Side-chain swaps in a nanobody directed at a death-on-curing family toxin

The target was a type II toxin-antitoxin system death-on-curing family toxin from Lactobacillaceae.

Target sequence: MDLNYILNSPLDQNTTEEANAQQTNEILDLLYKTVQPKLAGRGKTVYKIKDDKIQLQTEADKINIQINKREMDFLSVEDIIELNKEAQSLFEEEGIYGVAGLKDRGIVETAVNNIGKNSVVFGQDQFPTVSRKAAHLWFKLARYQAFNNGNKRTGLLATLNFLENNSYHVQYEELNLDKNYFYAVSKKIANDEWNEKDIQNFILKVCKLNLKEVHHD

Starting nanobody, numbered sequentially along the chain: EVQLVESGGGLVQAGDSLRLSCTASGRTLSVYDVAWFRQAPGKEREFVSVIRVRTGRADYADSVRGRFSISADSAKNTVYLQMNSLKPEDTAVYYCAVPPVSFFGLSSRESDYIHWGQGTQVTVSS

Predicted structure:
């Protein structure tokens, strides 16, 4: 049985060859994780990689994936401010934490610039993959007080949006996880219980890729 | 604070096309998913289509797949629903809606949406 998919794979145009290779490897690992449940056959999976096409094959099934490279999507400061406005409705939190809105724009600017235009320091990308960039974004926004209210929720929303905008999908239903679980993770980040590596490992554990199925009539 | 205004509805004949617009004010749509729902007389509101404005990734109800197309113009803060090959059963008030939570990705569940437009009438005569 032949199954055909398209993956819009993020490419950072403003980084190093080493970082792009790390991103490619992360995509390949997540791709395997994403497609393995779709394979009906047992036995060894064989990869064939040619140009921008990946083929995974068993005795019973063949999956063909067309890789379309797309510019990596980065949230702006204004995008994150907008997500803060929605953060209040995400969780029915009791009490008022003071005046709504932006407290320290510099914290948001630093988070955005560190993963984007300022990520390469002395020839080395400090945040080489989508998962590593997402981890830093979550860490900065959830732990520091960029906003008068909703910092943990804003960090979560920004991270989920950054992932989805780059073809990463959090498997909350498949893993039987809910919004409160992810908010509890955001609390651990804010309380210094998780470092950025812990966050990255969590992201890689819960994510798969968004694949577009190609139908041939 | 956010206001959604639908437009483009009207009376058409079966087989015709219409294009609906949903324009937002008060907020930018760039970080949101935007959905269309419709409600026929005497029926419950049902999902039609949803788009992630930023990426263009979209989903459709089975009843409209292949006939309807959703798109976005972020510069105009507007989402469009192109409706082709219209049928009398497409007659409904069409609403656009925005969820507070992009957490679930593209959602077809009405309860995930809290900001709604006032609707635009589409009537398809046989």
């Amino acid at each position: 049985m032949d199954l055909n998919y398209i993956l819009n794979s993020p490419l950072d145009q403003n980084t190093t060859e080493e970082a792009n290779a790390q991103q490619t490897n992360e995509i390949l690992d997540l791709l395997y994780k994403t497609v393995q449940p779709k394979l009906a056959g047992r036995g060894k999976t064989v990869y064939k990689i040619k140009d921008d096409k990946i083929q995974l094959q068993t005795e019973a099934d063949k999956i063909n994936i067309q890789i379309n490279k797309r510019e990596m999507d980065f949230l702006s400061v204004e995008d994150i401010i907008e997500l803060n406005k929605e953060a209040q409705s995400l969780f029915e939190e009791e009490g008022i934490y003071g005046v709504a809105g932006l407290k320290d724009r510099g914290i948001v600017e630093t988070a955005v610039n560190n993963i984007g235009k300022n990520s390469v320091v002395f020839g080395q990308d400090q945040f080489p993959t989508v998962s590593r960039k997402a981890a830093h974004l979550w860490f900065k926004l959830a732990r520091y007080q960029a906003f008068n209210n909703g910092n943990k929720r804003t960090g979560l929303l920004a991270t989920l949006n950054f992932l989805e905008n780059n073809s990463y999908h959090v498997q909350y239903e498949e893993l039987n996880l809910d919004k409160n679980y992810f908010y509890a993770v955001s609390k651990k980040i804010a309380n210094d219980e998780w470092n950025e590596k812990d966050i990255q490992n969590f992201i890689l554990k819960v994510c798969k890729l968004n694949l577009k199925e190609v139908h041939h009539d | 604070e956010v206001q959604l205004v639908e437009s483009g509805g009207g009376l058409v004949q079966a087989g015709d096309s219409l294009r609906l617009s949903c324009t937002a004010s008060g907020r930018t749509l760039s970080v949101y998913d935007v959905a269309w729902f419709r409600q026929a007389p005497g029926k419950e509101r049902e999902f039609v289509s949803v788009i992630r404005v930023r990426t263009g990734r979209a989903d459709y109800a089975d009843s409209v797949r292949g006939r309807f197309s959703i798109s976005a113009d972020s510069a105009k803060n507007t989402v469009y629903l192109q409706m082709n090959s219209l049928k009398p059963e497409d007659t409904a008030v069409y609403y656009c809606a925005v969820p507070p939570v992009s957490f679930f990705g593209l959602s077809s569940r009405e309860s995930d949406y809290i900001h709604w437009g006032q609707g635009t009438q589409v009537t398809v005569s046989s």

All structures and binding changes described here were predicted by a computational model, and none was measured.

Trial 1 applied V31I/P100I to the starting nanobody. Val31 in CDR1 lay against target Asp79, Glu82 and Leu83, while Pro100 in CDR3 only grazed target Glu86 and Ser89. The variant ranked higher and became the working design. Ile31 kept the same neighbours and Ile100 reached target Leu90, although binder Ser30 lost its hydrogen bond to target Asp79. The new hydrophobic contact with Leu90 is a plausible source of the gain, but neither swap was tested alone.

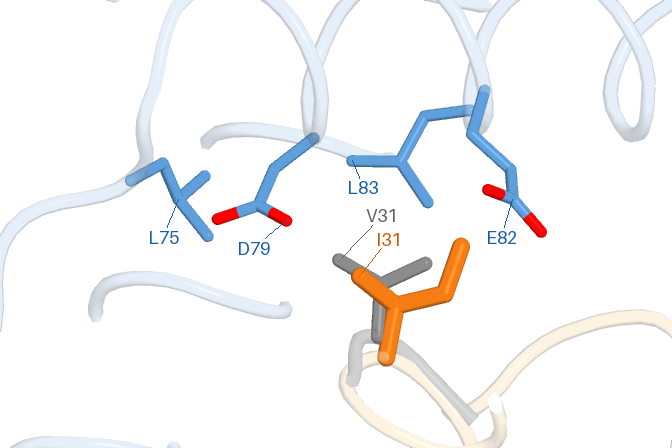
The V31I swap, with the old side chain in gray, the new one in orange, and target Leu75, Asp79, Glu82 and Leu83 in blue. These views use one predicted model apiece and draw its polar contacts as dashes; some don't hold up in repeat predictions, and the text doesn't count them.

Trial 2 introduced R27L/G105R. Arg27 in CDR1 rested against target Glu82 and formed a salt bridge with Glu86, and Gly105 in CDR3 made marginal contact with target Glu164. The pair was predicted to be deleterious and was dropped. Leu27 kept only a faint contact with Glu82. Arg105 met target Tyr172 and formed a salt bridge with Glu173, but binder Arg109 lost its own bridge to that glutamate. Binder Arg52 also exchanged its packing against target Glu164 and its hydrogen bond to Asn165 for a salt bridge with Glu164. The added arginine may thus have mostly rearranged existing interactions, while the leucine left an acidic patch without a countercharge.

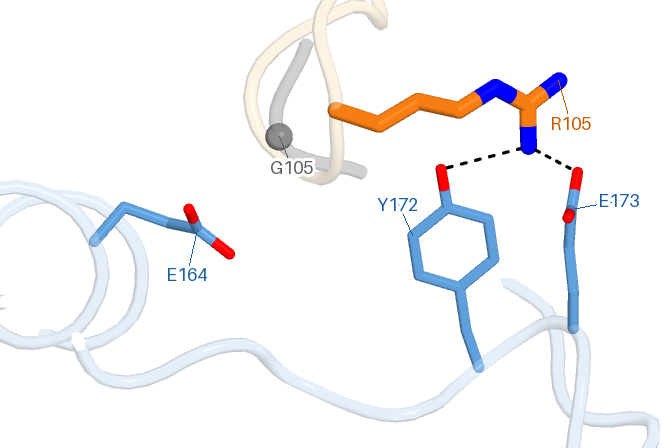
The G105R swap beside target Glu164, Tyr172 and Glu173.

In trial 3, R52K/R57K/R109Y replaced three binder arginines. In CDR2, Arg52 lay against target Glu164 and hydrogen-bonded to Asn165, while Arg57 formed a salt bridge with Glu164 and a hydrogen bond with target Asn210. Arg109 in CDR3 paired with target Glu173. This variant ranked far lower than the working design. Lys52 stayed against Glu164 without the hydrogen bond, Lys57 only brushed its former partners, and Tyr109 found no stable contact. Lysine keeps the charge but lacks the reach and broad hydrogen-bonding group of arginine, which may explain part of the loss.

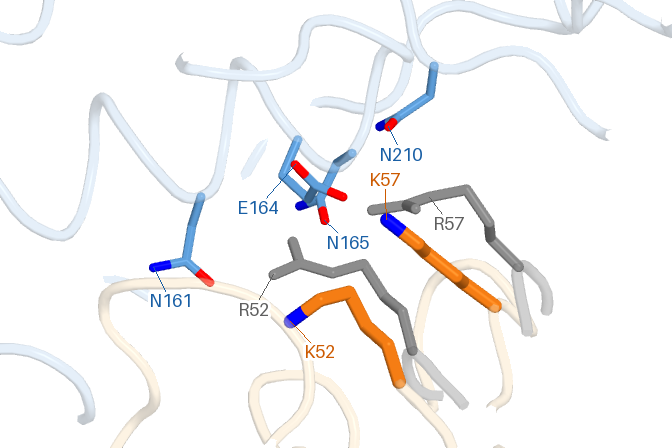
The R57K and R52K swaps with target Asn161, Glu164, Asn165 and Asn210.

Trial 4 made the CDR3 swaps F104L/G105D. Phe104 had leaned on target Tyr172, and Gly105 sat at the edge of target Glu164. The result was expected to be a much weaker binder and was discarded. It could not be placed reliably on the target, so no new contacts could be assigned. An aspartate near Glu164 and Glu173 of the target might be repelled, though this could not be separated from the effect of replacing the ring.

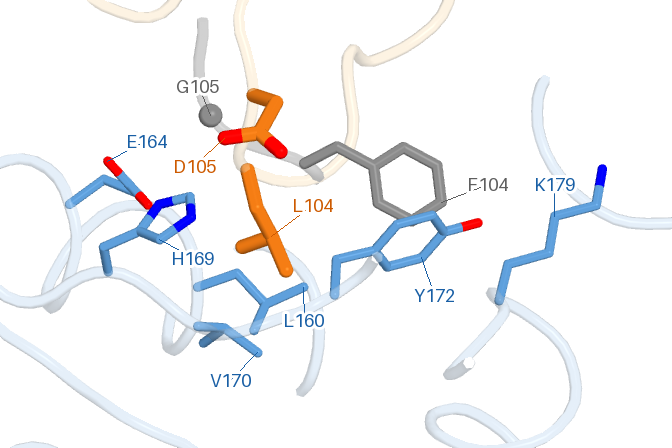
The F104L and G105D swaps near target Leu160, Glu164, Tyr172 and Lys179.

Trial 5 combined S30H/R57T. Ser30 in CDR1 lightly touched target Asp79, and binder Arg57 engaged target Glu164 and Asn210. The swaps were predicted to be roughly neutral, and the working design was left unchanged. His30 was as peripheral as the serine, and Thr57 had no persistent contact with the target. The interactions of Arg57 therefore seemed dispensable, unless the histidine compensated in a way the contacts did not show.

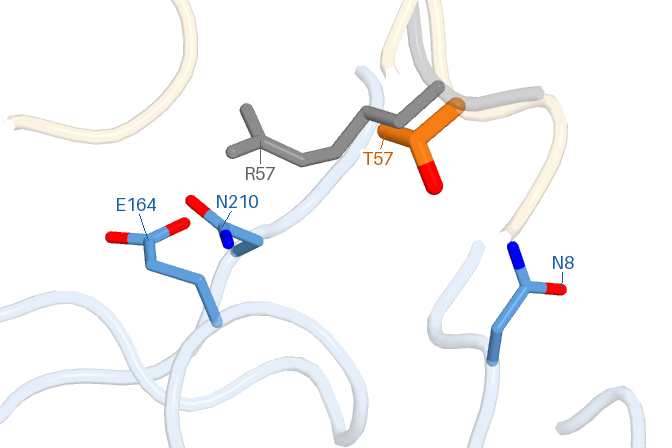
The R57T swap with target Asn8, Glu164 and Asn210.

Trial 6 tested V101Y, at a CDR3 position where valine sat against target Leu157. The variant ranked lower and was not kept. Tyr101 contacted target Leu90 and Lys179 instead of Leu157. In this loop arrangement the larger ring probably could not fit where the valine had, and its new contacts apparently did not make up the difference.

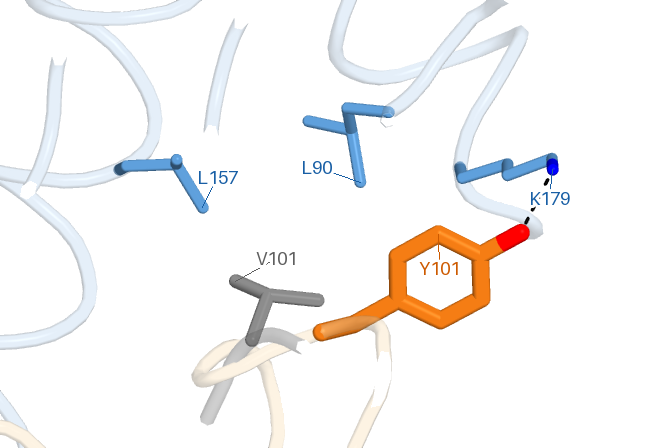
The V101Y swap among target Leu90, Leu157 and Lys179.

Trial 7 isolated R52K, changing the binder arginine that lay along target Glu164 and hydrogen-bonded to Asn165. A weaker binder was expected from this swap, so the arginine stayed. Lys52 preserved the contact with Glu164 but lost the bond to Asn165. Since the charge was unchanged, the position appeared to depend on the shape and hydrogen bonding of the guanidinium group. The penalty was smaller than in trial 3, suggesting that the other swaps there had added to the loss.

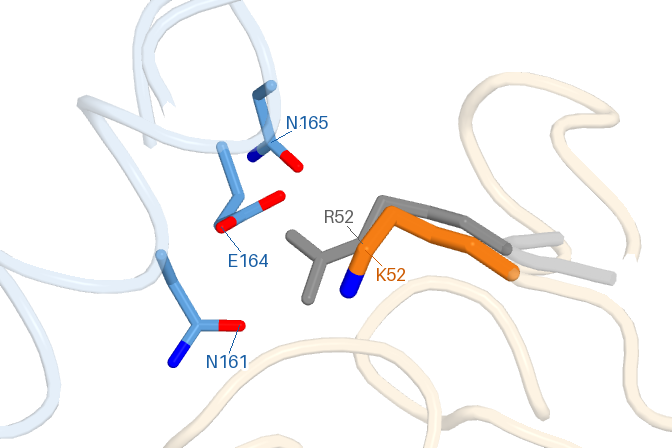
The R52K swap facing target Asn161, Glu164 and Asn165.

Trial 8 comprised Y32Q/R52K/S102A. Tyr32 in CDR1 both lay against target Glu86 and hydrogen-bonded to it, Arg52 held target Glu164 and Asn165, and Ser102 in CDR3 skimmed target Asn161. The combination was predicted to be strongly deleterious and was set aside. Gln32 kept a hydrogen bond to Glu86 but not the packing, Lys52 again missed Asn165, and Ala102 made no lasting contact. The drop exceeded that of R52K alone, so losing the aromatic ring, the serine hydroxyl or both probably carried a further cost.

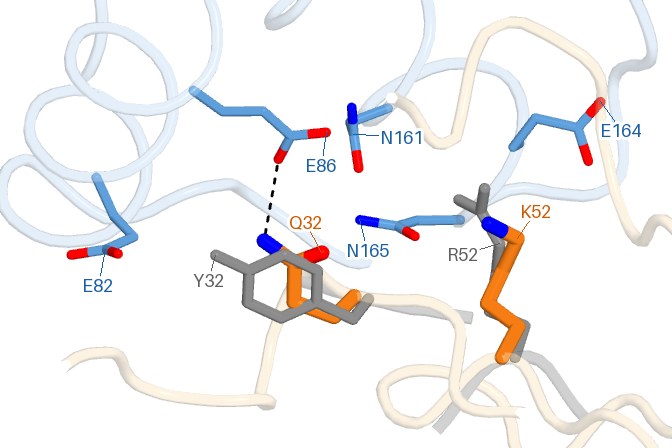
The R52K and Y32Q swaps with target Glu82, Glu86, Asn161, Glu164 and Asn165.

Trial 9 introduced R52Y/S102D. Both old residues faced the same target helix, with Arg52 at Glu164 and Asn165, and Ser102 just reaching Asn161. The variant ranked far lower, leaving the working design in place. No dependable binding geometry emerged. Removing a positive charge and adding a negative one near Glu164 would be expected to suit this acidic surface poorly, and the tyrosine's bulk may also have interfered.

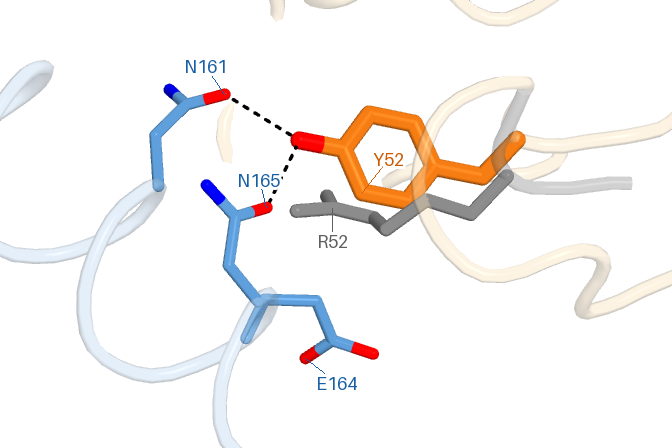
The R52Y swap beside target Asn161, Glu164 and Asn165.

Trial 10 made the single CDR3 swap F103L. Phe103 was seated against target Leu156, Leu160 and Lys179. The variant ranked about level with the working design and was not adopted. Leu103 retained Leu160 and Lys179 and contacted target Leu90 in place of Leu156. This leucine-rich patch appeared to accept a sizeable hydrophobic side chain whether or not it was aromatic.

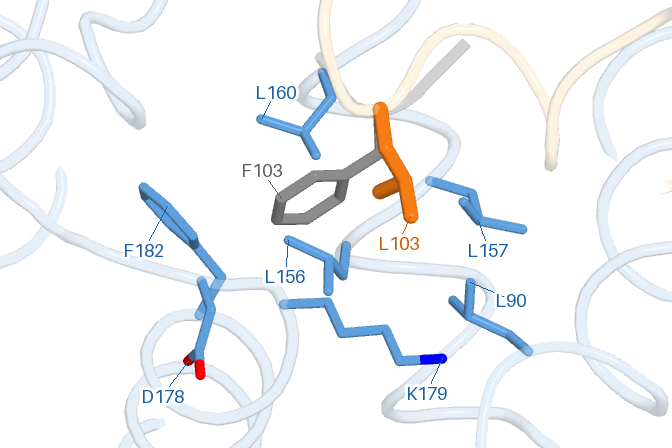
The F103L swap among target Leu90, Leu156, Leu157, Leu160, Lys179 and Phe182.

In trial 11 the swaps were Y32N/T55N. Binder Tyr32 had its packing and hydrogen bond with target Glu86, and Thr55 in CDR2 rested on target Asn165. This design was expected to be a weaker binder and was not carried forward. Asn32 had no sustained contact, and Asn55 only grazed target Glu164 and Asn165. Asparagine was probably too short to reach Glu86. Together with trial 8, this pointed toward a preference for tyrosine at position 32, although that residue was never changed alone.

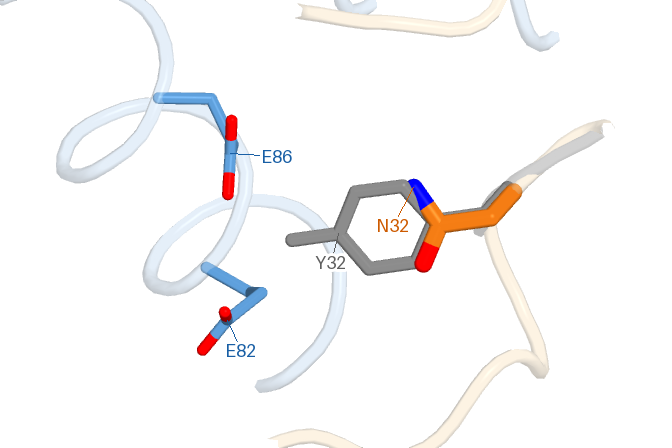
The Y32N swap opposite target Glu82 and Glu86.

Trial 12 examined R54T in CDR2. Arg54 formed salt bridges with target Asp73 and Asp79, hydrogen-bonded to the backbone of Phe74, and lay against Asp73 and Asn165. On its own, the swap was predicted to be strongly deleterious, and it was rejected. The model could no longer settle on a position for the nanobody. A short, neutral threonine could hardly span both aspartates and the backbone, so Arg54 was likely an anchor for the whole interface.

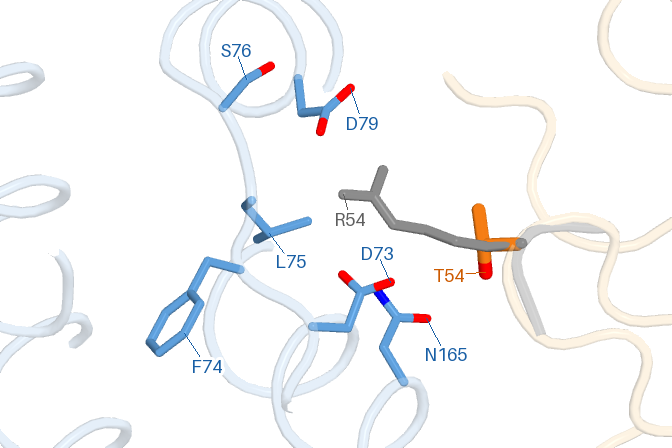
The R54T variant laid onto the earlier design's pose, with target Asp73, Phe74, Asp79 and Asn165.

Trial 13 altered CDR3 with P99G/F104G/L106S. Neither Pro99 nor Leu106 had a consistent contact with the target, whereas Phe104 lay against target Tyr172. The set was predicted to be beneficial and became the new working design. Gly99 and Ser106 also lacked steady contacts, and Gly104 only brushed target Tyr172 and Glu173. The nanobody shifted, however, and its Ile100 gained contacts with target Leu83, Glu86 and Leu157. Meanwhile binder Phe103 left target Leu156, and binder Arg109 lost its salt bridge to target Glu173. A more flexible, less bulky loop may have let Ile100 settle between the target helices, but no single swap could be credited. The result also showed that Phe104 was not indispensable.

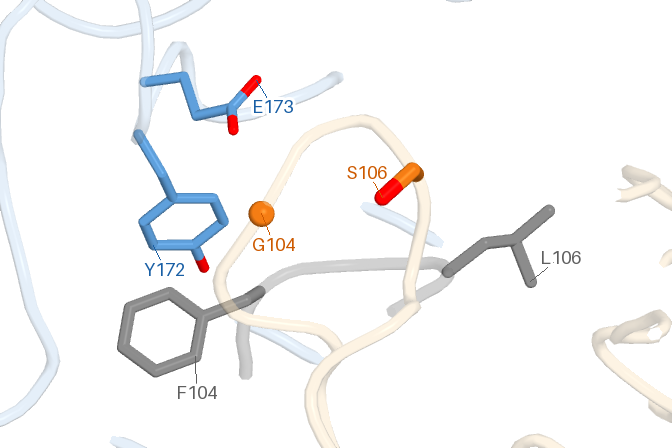
The F104G and L106S swaps near target Tyr172 and Glu173, with the old binder laid onto the new pose.

Trial 14 applied R27P/I31R/R54N. Binder Arg27 now formed a salt bridge with target Glu82. Ile31 lay against target Asp79, Glu82 and Leu83 and made a backbone hydrogen bond to Asn161, while Arg54 kept its network around target Asp73, Phe74 and Asp79. The variant ranked far lower and was dropped. Its placement was too uncertain for contacts to be read. Given trial 12, the loss of Arg54 could have been sufficient, although a proline in CDR1 or a long, charged residue beside Leu83 may have contributed.

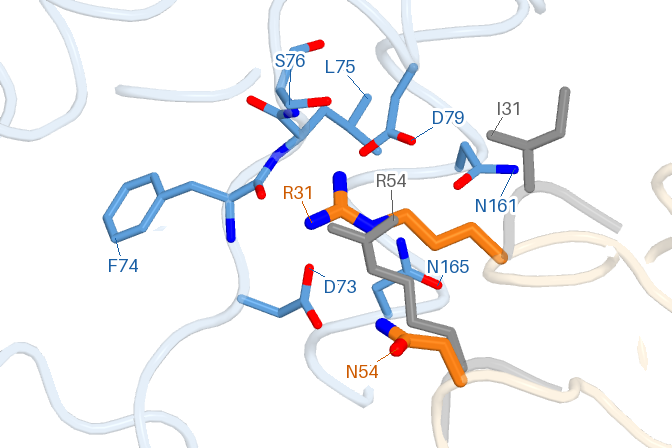
The I31R and R54N swaps with target Asp73, Phe74, Asp79, Asn161 and Asn165, the variant being laid onto the earlier design's pose.

Trial 15 repeated V101Y in the remodelled CDR3, where Val101 now contacted target Leu160 rather than Leu157. The variant was expected to be a stronger binder and was adopted. Tyr101 kept Leu160, lay against target Tyr172 and hydrogen-bonded to it, and the backbone of binder Ile100 gained a hydrogen bond to target Asn161. The same swap had ranked lower in trial 6, when the ring met target Leu90 and Lys179. The shifted pose and the removal of binder Phe104 from Tyr172 probably opened a site that the tyrosine could now fill.

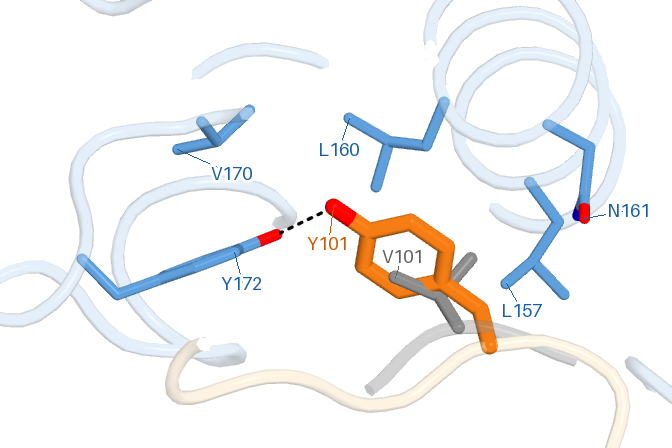
The V101Y swap with target Leu157, Leu160, Asn161, Val170 and Tyr172.

The best design overall was that of trial 15, which carried V31I/P99G/P100I/V101Y/F104G/L106S. It ranked far higher than the starting nanobody, and its interface was predicted with confidence.

Final nanobody: EVQLVESGGGLVQAGDSLRLSCTASGRTLSIYDVAWFRQAPGKEREFVSVIRVRTGRADYADSVRGRFSISADSAKNTVYLQMNSLKPEDTAVYYCAVGIYSFGGSSSRESDYIHWGQGTQVTVSS

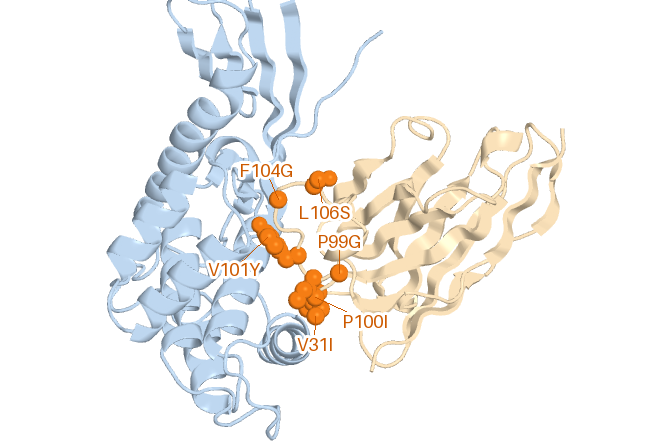
The whole final complex, with the target in pale blue, the binder in pale orange and the side chains that differ from the start as orange spheres.

Taken together, the predictions favored a binder that met the target's acidic residues with arginines and its leucine-rich helices with hydrophobic CDR3 side chains. Single swaps gave the clearest support to binder Arg54, which joined target Asp73, Asp79 and the Phe74 backbone, and to Arg52, which in the final design hydrogen-bonded to target Asn161 and Asn165. Binder Arg27 and Tyr32 were favored opposite target Glu82 and Glu86, though only on the evidence of combined swaps, and Ile31 covered target Leu83 nearby. In CDR3, the preferred arrangement had isoleucine at position 100 among target Leu83, Leu90 and Leu157, a large hydrophobic residue at 103, and tyrosine at 101 against target Leu160 and Tyr172. Binder Ile114 and His115 also contacted target Glu86 but were never varied, and Arg57 seemed replaceable despite its contacts.

The predictions argued against a short neutral residue at binder position 54, against even lysine at 52, and, less certainly, against amide side chains at 32 or aspartate at 102 or 105. They favored tyrosine at 101 only once the loop carried small residues at 99, 104 and 106, so a bulky side chain there was best judged together with the loop around it.